Researcher: This site offers a binder mostly hydrophobic helical surface, bordered by charged side chains and exposed backbone. How can a small protein cover the greasy part and still satisfy the polar edges? The target is phosphoenolpyruvate--glycerone phosphotransferase from Bacillota, and the starting design is a 77-residue minibinder.

Target sequence: MSKPFGVLLASHVEELAFGVYKLLKESATNTPLTYAGGTDEGNIGSSFDKIMQAVEENEADHIYAFYDLGSAKMTLEMVSEMCDKSIEIVDCAFIEGAFTASVLINGGNEKEAIDKQLTPLKIK

Starting design: SNYSKRERAFAGGTAVGMLNIVKKNSAKEARRQIRKILKAAPNLLEPEVAYALLESLKKGDKERAKKILKQVIKEMQ

Backbone model:
Amino acid sequence: MSKPFGVLLASHVEELAFGVYKLLKESATNTPLTYAGGTDEGNIGSSFDKIMQAVEENEADHIYAFYDLGSAKMTLEMVSEMCDKSIEIVDCAFIEGAFTASVLINGGNEKEAIDKQLTPLKIK
Amino acid sequence: SNYSKRERAFAGGTAVGMLNIVKKNSAKEARRQIRKILKAAPNLLEPEVAYALLESLKKGDKERAKKILKQVIKEMQ
């Protein structure tokens, strides 16, 4: 059974993306959550292929995507254009936005309630 | 207040999520999930508020837990 909402974490550093993933997974057990960080070579940067894979592996119908830095946003935009899945790139504080979204999704909130609570975290 | 605008948004939004967890789950299950949230975000709520919330759920008092969370949401607006 597909889930209506999920979260994707995109970072320039794989270990950073994974660290935030661990934090959220413990706090929002049932929220579809995937992440991508670093280049294909494991260096600092972003990877179209890693982000695309994280999108494809996410079981949600609609993905809220959070990013740490601007070039990760650019890669997310490219993936969003090339992918059939519904992806919403959210200009929130990275950790607070993803955490809040994950807890709201885990709680079974509707899109309108999720969006309302994310709005004041859009500080980018 | 001691909370920045960003901190209020974070605490308020997360409290909305926790409120729905209380509404949709048994008190025991809601407590289990909320303990994990508060552990991951230890400064989300004032300590006295966090304690009262978790104690209410431990006693099965979902109505008090919801009242506590509604007050947090109101204060963080």

Modeller: All structures and outcomes here are computed, so higher or lower affinity means a prediction, never a measurement. The binder's first helix lays Ala9, Phe10, Thr14 and Val16 against the target, with Arg6 forming a salt bridge to target Glu96 and Asn20 hydrogen bonding to the backbone of target Gly107. From the second helix and following loop, binder Ile37, Ala40 and Ala41 gather around target Phe99.

Researcher: What does p.Gly17Ala do in the binder's first helix?

Modeller: It ranks far lower than the start. Gly17 only grazes target Val103, Leu104, Gly107 and Asn109. Alanine presses against Val103 and Leu104, and hydrogen bonds appear nearby, but binder Thr14 and Val16 lose hydrophobic contacts. The added methyl probably props the helix away from the surface.

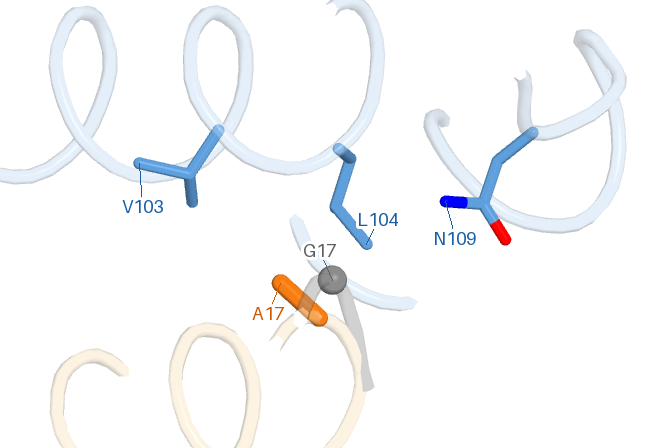
The p.Gly17Ala mutation beside target Val103, Leu104 and Asn109, with the old side chain in gray, the new in orange and target residues in blue. Throughout, dashed lines are the polar contacts of just the one model drawn; the text goes by what most predictions agree on, which may be fewer bonds.

Researcher: And p.Met76Arg, in the fourth helix?

Modeller: Predicted affinity is lower, so methionine stays. Neither residue keeps a lasting contact with the target, and the interface offers no explanation.

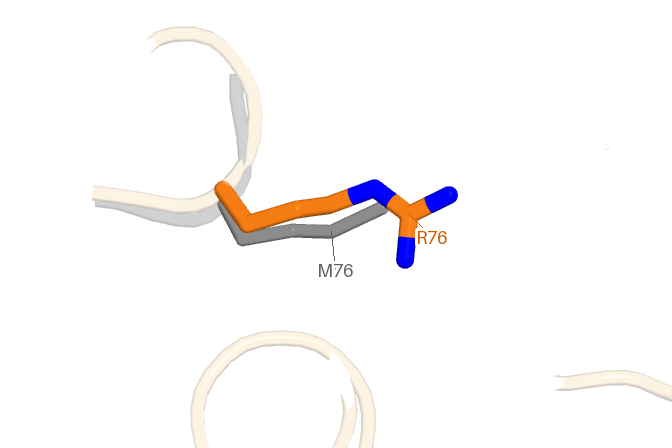
The p.Met76Arg mutation, with no target residue close enough to draw.

Researcher: What about reversing a charge in the third helix with p.Lys59Glu?

Modeller: This candidate ranks higher and becomes the best design so far. Position 59 has no regular partner on the target before or after. Charge balance within the binder could matter, but that is conjecture.

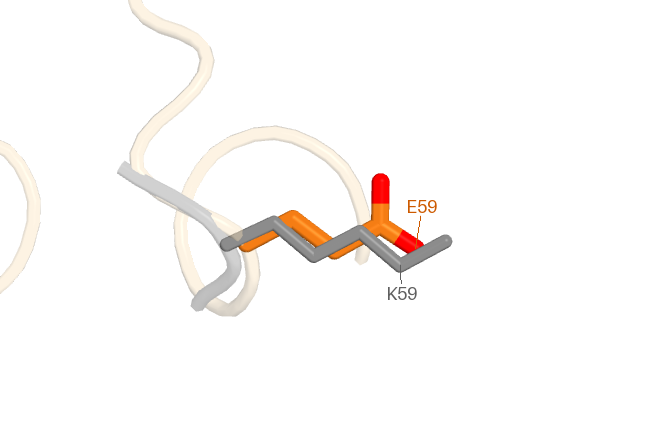
The p.Lys59Glu mutation, with no target residue near enough to show.

Researcher: With Glu59 in place, how does p.Met18Ile fare?

Modeller: Predicted affinity is essentially unchanged, and Met18 is retained. Both side chains merely brush target Val103 from the first helix, so this hydrophobic swap seems to matter little.

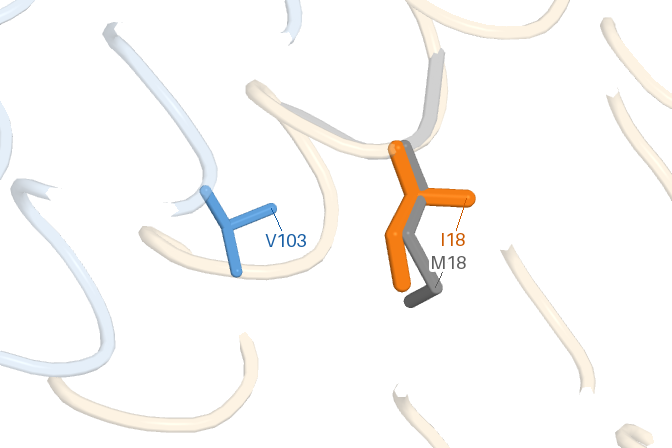
The p.Met18Ile mutation beside target Val103.

Researcher: What happens with p.Thr14Ile + p.Lys24Asn, both in the first helix?

Modeller: The pair is predicted to diminish binding sharply. Thr14 rests on target Val103, while isoleucine also reaches Phe99 and Thr100. The hydrogen bond from binder position 24 moves from the backbone of target Gly108 to that of Gly107. Binder Asn20 loses its own bond there, though it gains one to target Asn109, and binder Gln77 bonds to target Gln117. The new contacts evidently don't compensate, but neither mutation can be blamed individually.

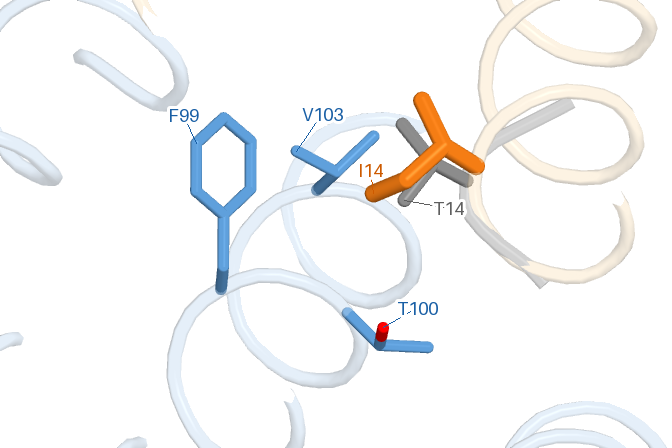
The p.Thr14Ile mutation beside target Phe99, Thr100 and Val103.

Researcher: And p.Met18His + p.Ala41Val?

Modeller: It ranks far lower, and the binder can no longer be placed reliably. Met18 lay lightly against target Val103, and loop residue Ala41 against target Phe99. A polar ring at the first spot or a branched side chain at the second might be responsible.

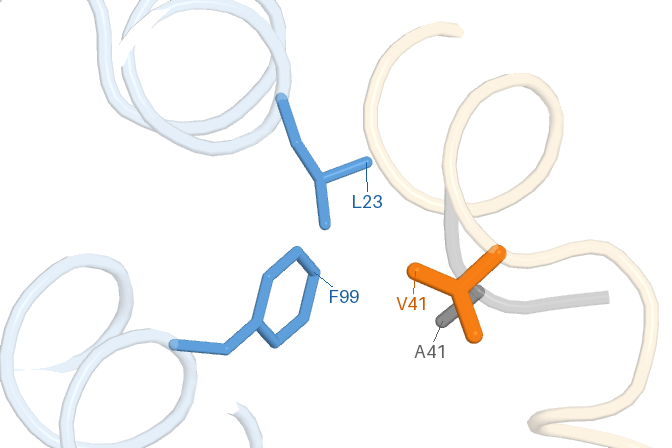
The p.Ala41Val mutation beside target Leu23 and Phe99.

Researcher: What does p.Asn20His do?

Modeller: Predicted affinity is much lower. Histidine still lies against target Gly107 and Asn109, but the hydrogen bond to the Gly107 backbone disappears. Although histidine can donate such bonds, its ring probably cannot match the reach and angle of asparagine's short amide.

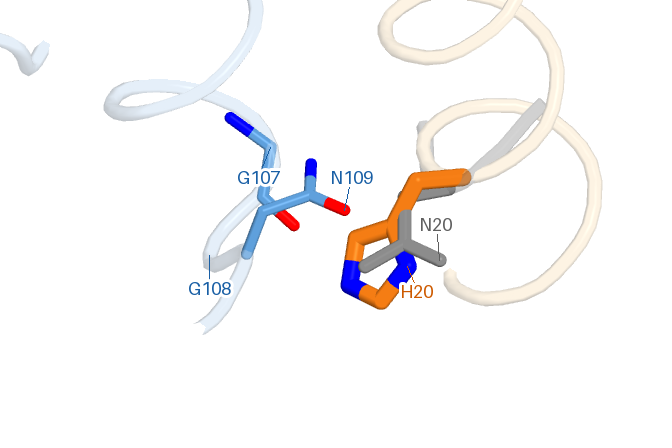
The p.Asn20His mutation beside target Gly107, Gly108 and Asn109.

Researcher: How about p.Ile34Val + p.Leu45Phe, in the second helix and the loop after it?

Modeller: Together they are predicted to boost binding, and both join Glu59 in the best design so far. Neither position engages the target consistently, before or after. They may adjust the binder's internal packing, but the contacts don't explain the gain or divide the credit.

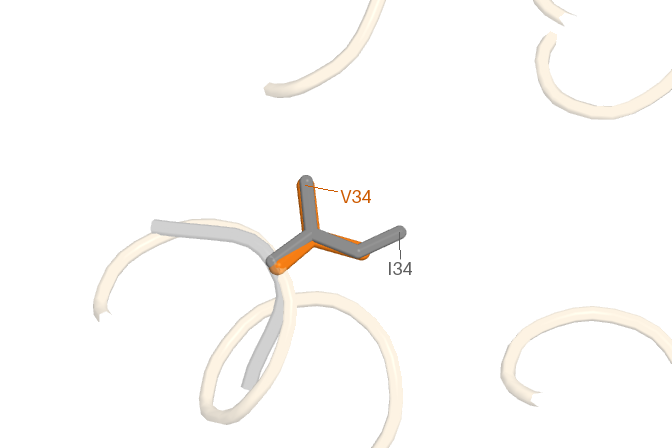
The p.Ile34Val mutation, with no target residue within drawing range.

Researcher: On that background, what comes of p.Asn20His + p.Lys36Gln?

Modeller: The candidate ranks far lower. Lys36, in the second helix, only skims target Glu26, Ser27 and Thr29, and glutamine skims Glu26 and Ser27. His20 again lacks the bond to target Gly107, and its earlier result suggests it could account for the drop.

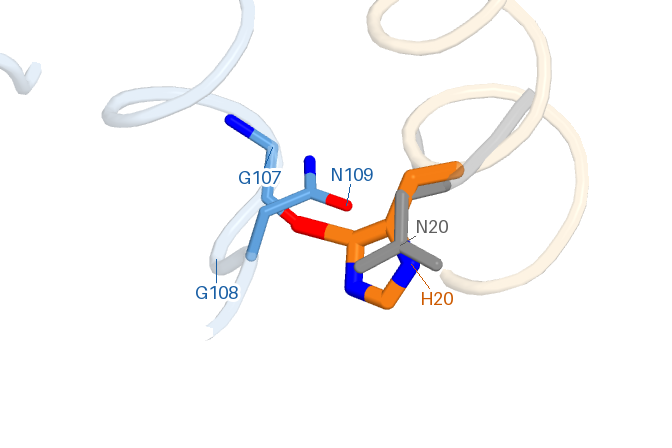
The p.Asn20His mutation with target Gly107, Gly108 and Asn109 around it.

Researcher: And p.Gly17Ala + p.Ala41Phe?

Modeller: Predicted affinity is far lower. Ala17 presses on target Val103 and Leu104, and Phe41 keeps alanine's contact with target Phe99. Binder Lys24 gains a backbone bond to target Gly107, but binder Asn20 lets go of that residue and Thr14 leaves target Val103. Ala17 was costly alone, so this says little about Phe41.

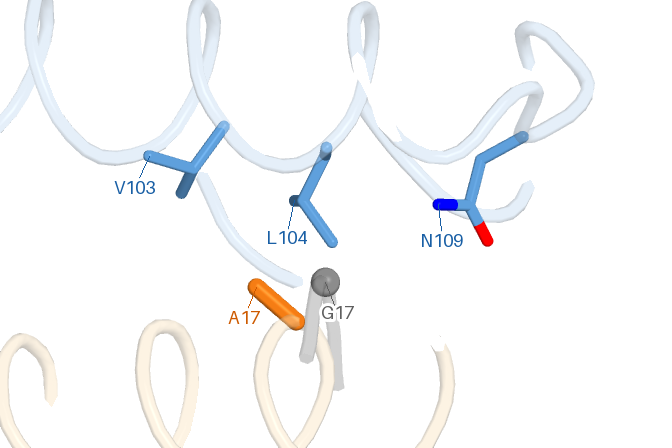
The p.Gly17Ala mutation near target Val103, Leu104 and Asn109.

Researcher: Then what does p.Ala41Phe do by itself?

Modeller: It is predicted to diminish binding greatly. The ring reaches target Leu23 as well as Phe99, which looks attractive locally. Yet binder Thr14 loses target Val103, and binder Asn20 loses its bond to target Gly107 and its contact with Asn109. Bulk in this loop probably shifts the whole binder, loosening the first helix.

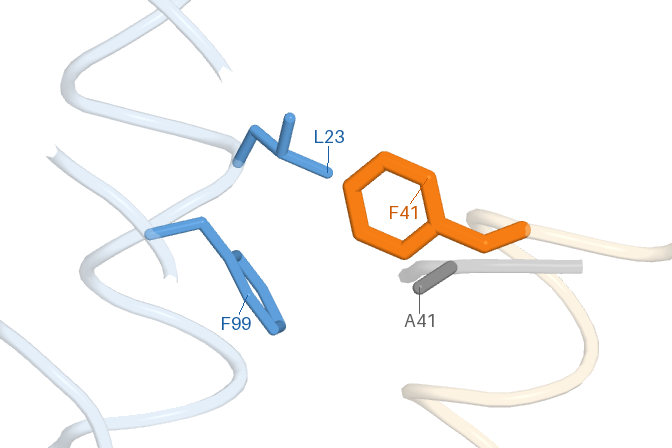
The p.Ala41Phe mutation beside target Leu23 and Phe99.

Researcher: How does p.Gly17Ala fare alone, now that Glu59, Val34 and Phe45 are present?

Modeller: Again it ranks far lower. The methyl meets target Val103 and Leu104, while binder Thr14 parts from Val103 and binder Asn20 from target Gly107. New hydrogen bonds, from binder Asn20 to target Asn109 and binder Lys24 to target Gly107, don't rescue it. This close approach seems to need glycine, despite alanine's greater helix propensity.

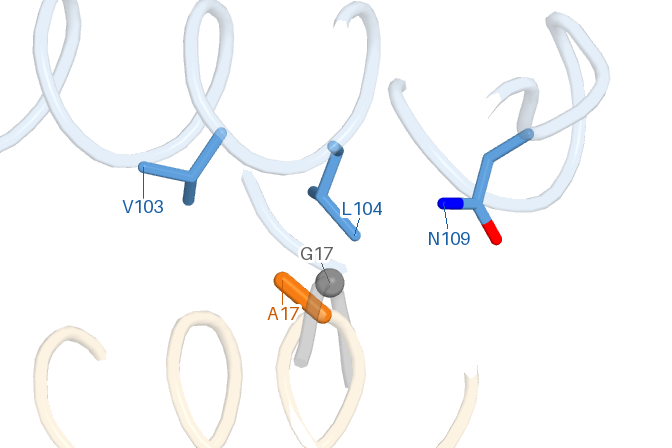
The p.Gly17Ala mutation facing target Val103, Leu104 and Asn109.

Researcher: What about p.Ala41Phe + p.Asn43Ala, within the same loop?

Modeller: Predicted affinity is much lower, and the arrangement of the complex becomes uncertain. Ala41 sat against target Phe99, whereas Asn43 had no persistent target partner. Phe41 is already unfavorable alone, and Ala43 does not offset it.

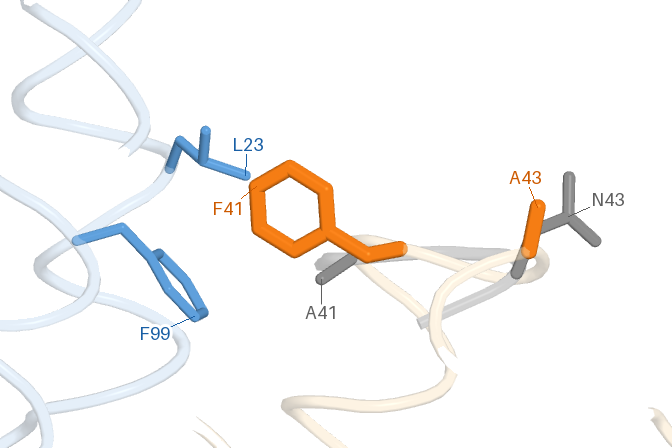
The p.Ala41Phe + p.Asn43Ala candidate near target Leu23 and Phe99.

Researcher: And p.Phe10Asn + p.Lys24Leu?

Modeller: This ranks far lower, with no dependable binding geometry. Phe10 covered target Glu96 and Phe99, and Lys24 lay against target Gly107. Asparagine gives up a broad aromatic surface, and leucine puts a purely hydrophobic group by polar backbone. Either could hurt.

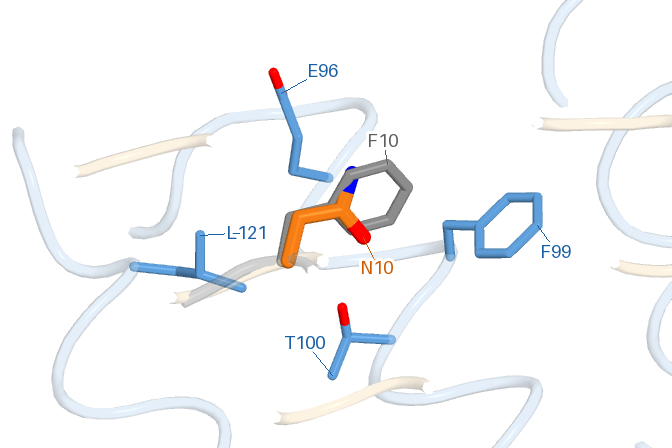
The p.Phe10Asn mutation, laid onto the earlier design's pose, with target Glu96, Phe99, Thr100 and Leu121.

Researcher: What does p.Thr14Val do?

Modeller: It ranks about level with the best design so far, so threonine stays. Contact shifts from target Val103 to Phe99, and binder Gln77 gains a hydrogen bond to target Gln117. Valine is close to threonine in shape, which suggests the hydroxyl is dispensable.

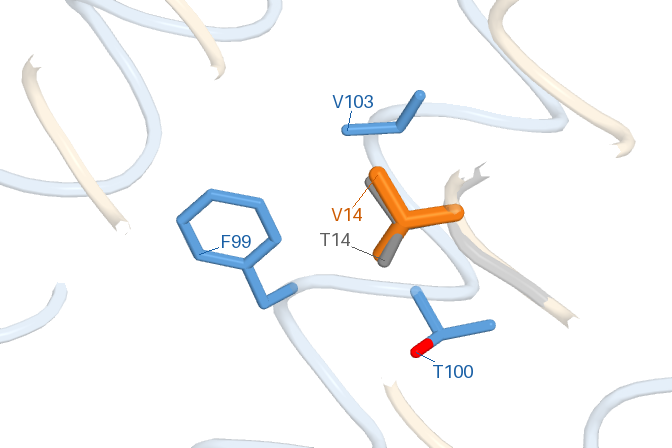
The p.Thr14Val mutation beside target Phe99, Thr100 and Val103.

Researcher: How about p.Gly12Asn + p.Asn20Gln, along the first helix?

Modeller: They are predicted to diminish binding steeply. Gly12 scarcely reaches target Gln117, and asparagine hydrogen bonds to it. Gln20 stays against target Gly107 and Asn109 but loses the backbone bond, and binder Thr14 leaves target Val103. As with histidine, this points to precise geometry at position 20, though Asn12 may share the blame.

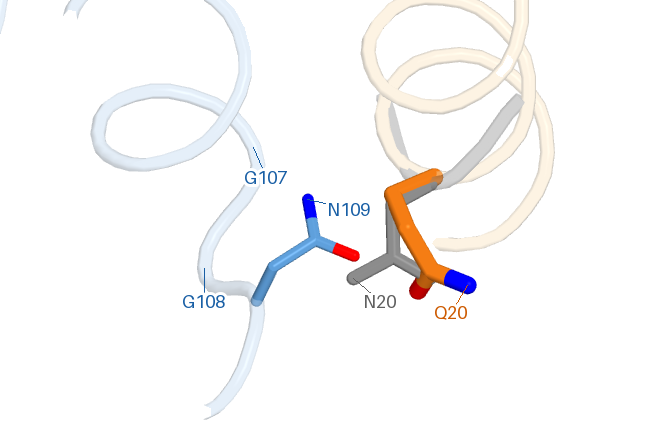
The p.Asn20Gln mutation beside target Gly107, Gly108 and Asn109.

Researcher: And p.Ala40Gly, in the second helix?

Modeller: Predicted affinity hardly moves, and alanine is kept. Its methyl nestles against target Leu23 and Phe99; glycine only grazes those and Ser27, and binder Ile37 loses target Ser27. These contacts apparently contribute little.

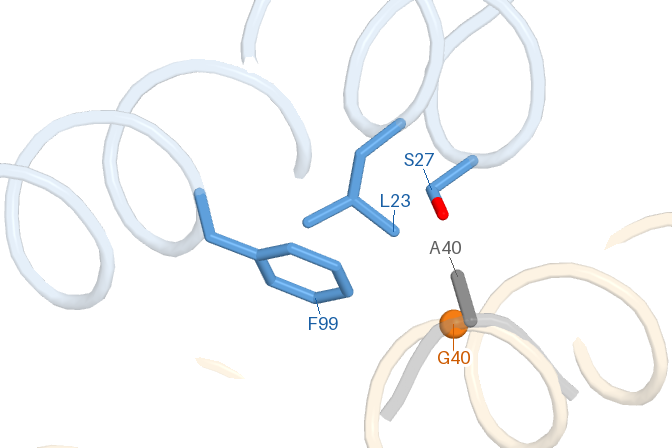
The p.Ala40Gly mutation beside target Leu23, Ser27 and Phe99.

Researcher: What comes of p.Ala9Leu + p.Lys24Asn?

Modeller: The candidate ranks far lower, and its placement on the target is unreliable. Ala9 fitted against target Pro120 and Leu121, where leucine may be too large. But Asn24, replacing the lysine beside target Gly107, also appeared in an earlier low-ranking pair, so the cause is unresolved.

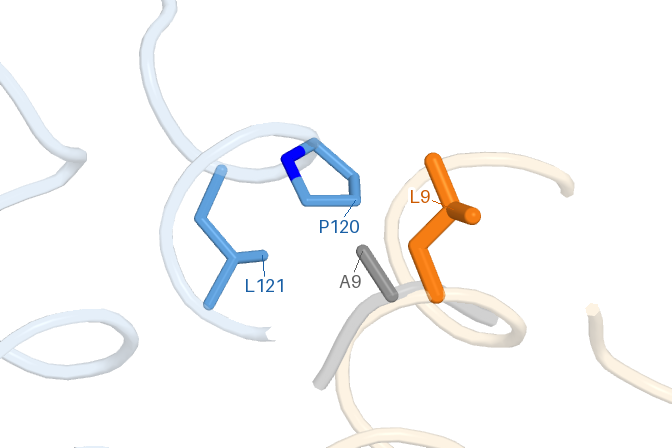
The p.Ala9Leu mutation beside target Pro120 and Leu121.

Researcher: Which design comes out best overall?

Modeller: The one carrying p.Ile34Val + p.Leu45Phe + p.Lys59Glu. It ranks higher than the start and has a confidently predicted interface, although none of those residues holds a contact with the target.

Final design: SNYSKRERAFAGGTAVGMLNIVKKNSAKEARRQVRKILKAAPNLFEPEVAYALLESLKEGDKERAKKILKQVIKEMQ

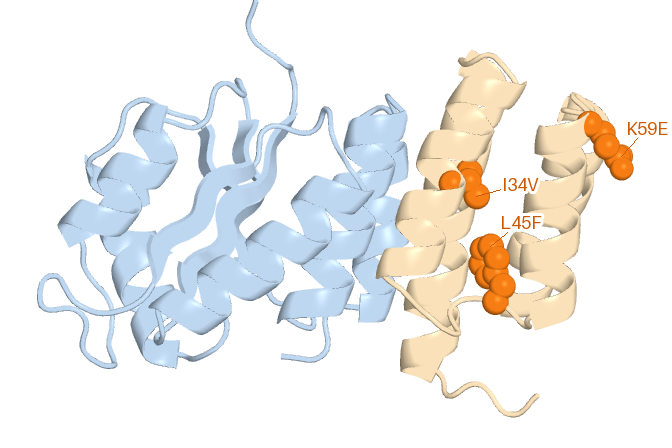
The final complex, with the target in pale blue, the binder in pale orange and side chains that differ from the start as orange spheres.

Researcher: So what does this target want from a binder?

Modeller: The predictions favor a close fit over its hydrophobic helical surface. On the binder, that means glycine at 17 facing target Val103 and Leu104, alanine at 41 against target Phe99, and asparagine at 20 bonding to the target's Gly107 backbone. Position 14 accepts threonine or valine, 18 methionine or isoleucine, and 40 alanine or glycine.

The best model also keeps Phe10 and Ile37 on target Phe99, Val16 on target Leu104, and Ala9 on target Pro120 and Leu121. Around the edges, Arg6 pairs with target Glu96, Gln33 bonds to target Asn106, and Lys24 lies by target Gly107. None of these binder residues was changed alone, so their individual importance is less certain.

Away from the interface, the predictions favor Glu59, Val34 with Phe45, and methionine over arginine at 76. They argue against adding bulk at 17 or 41, or giving up Asn20's backbone bond, even when new contacts appear in return.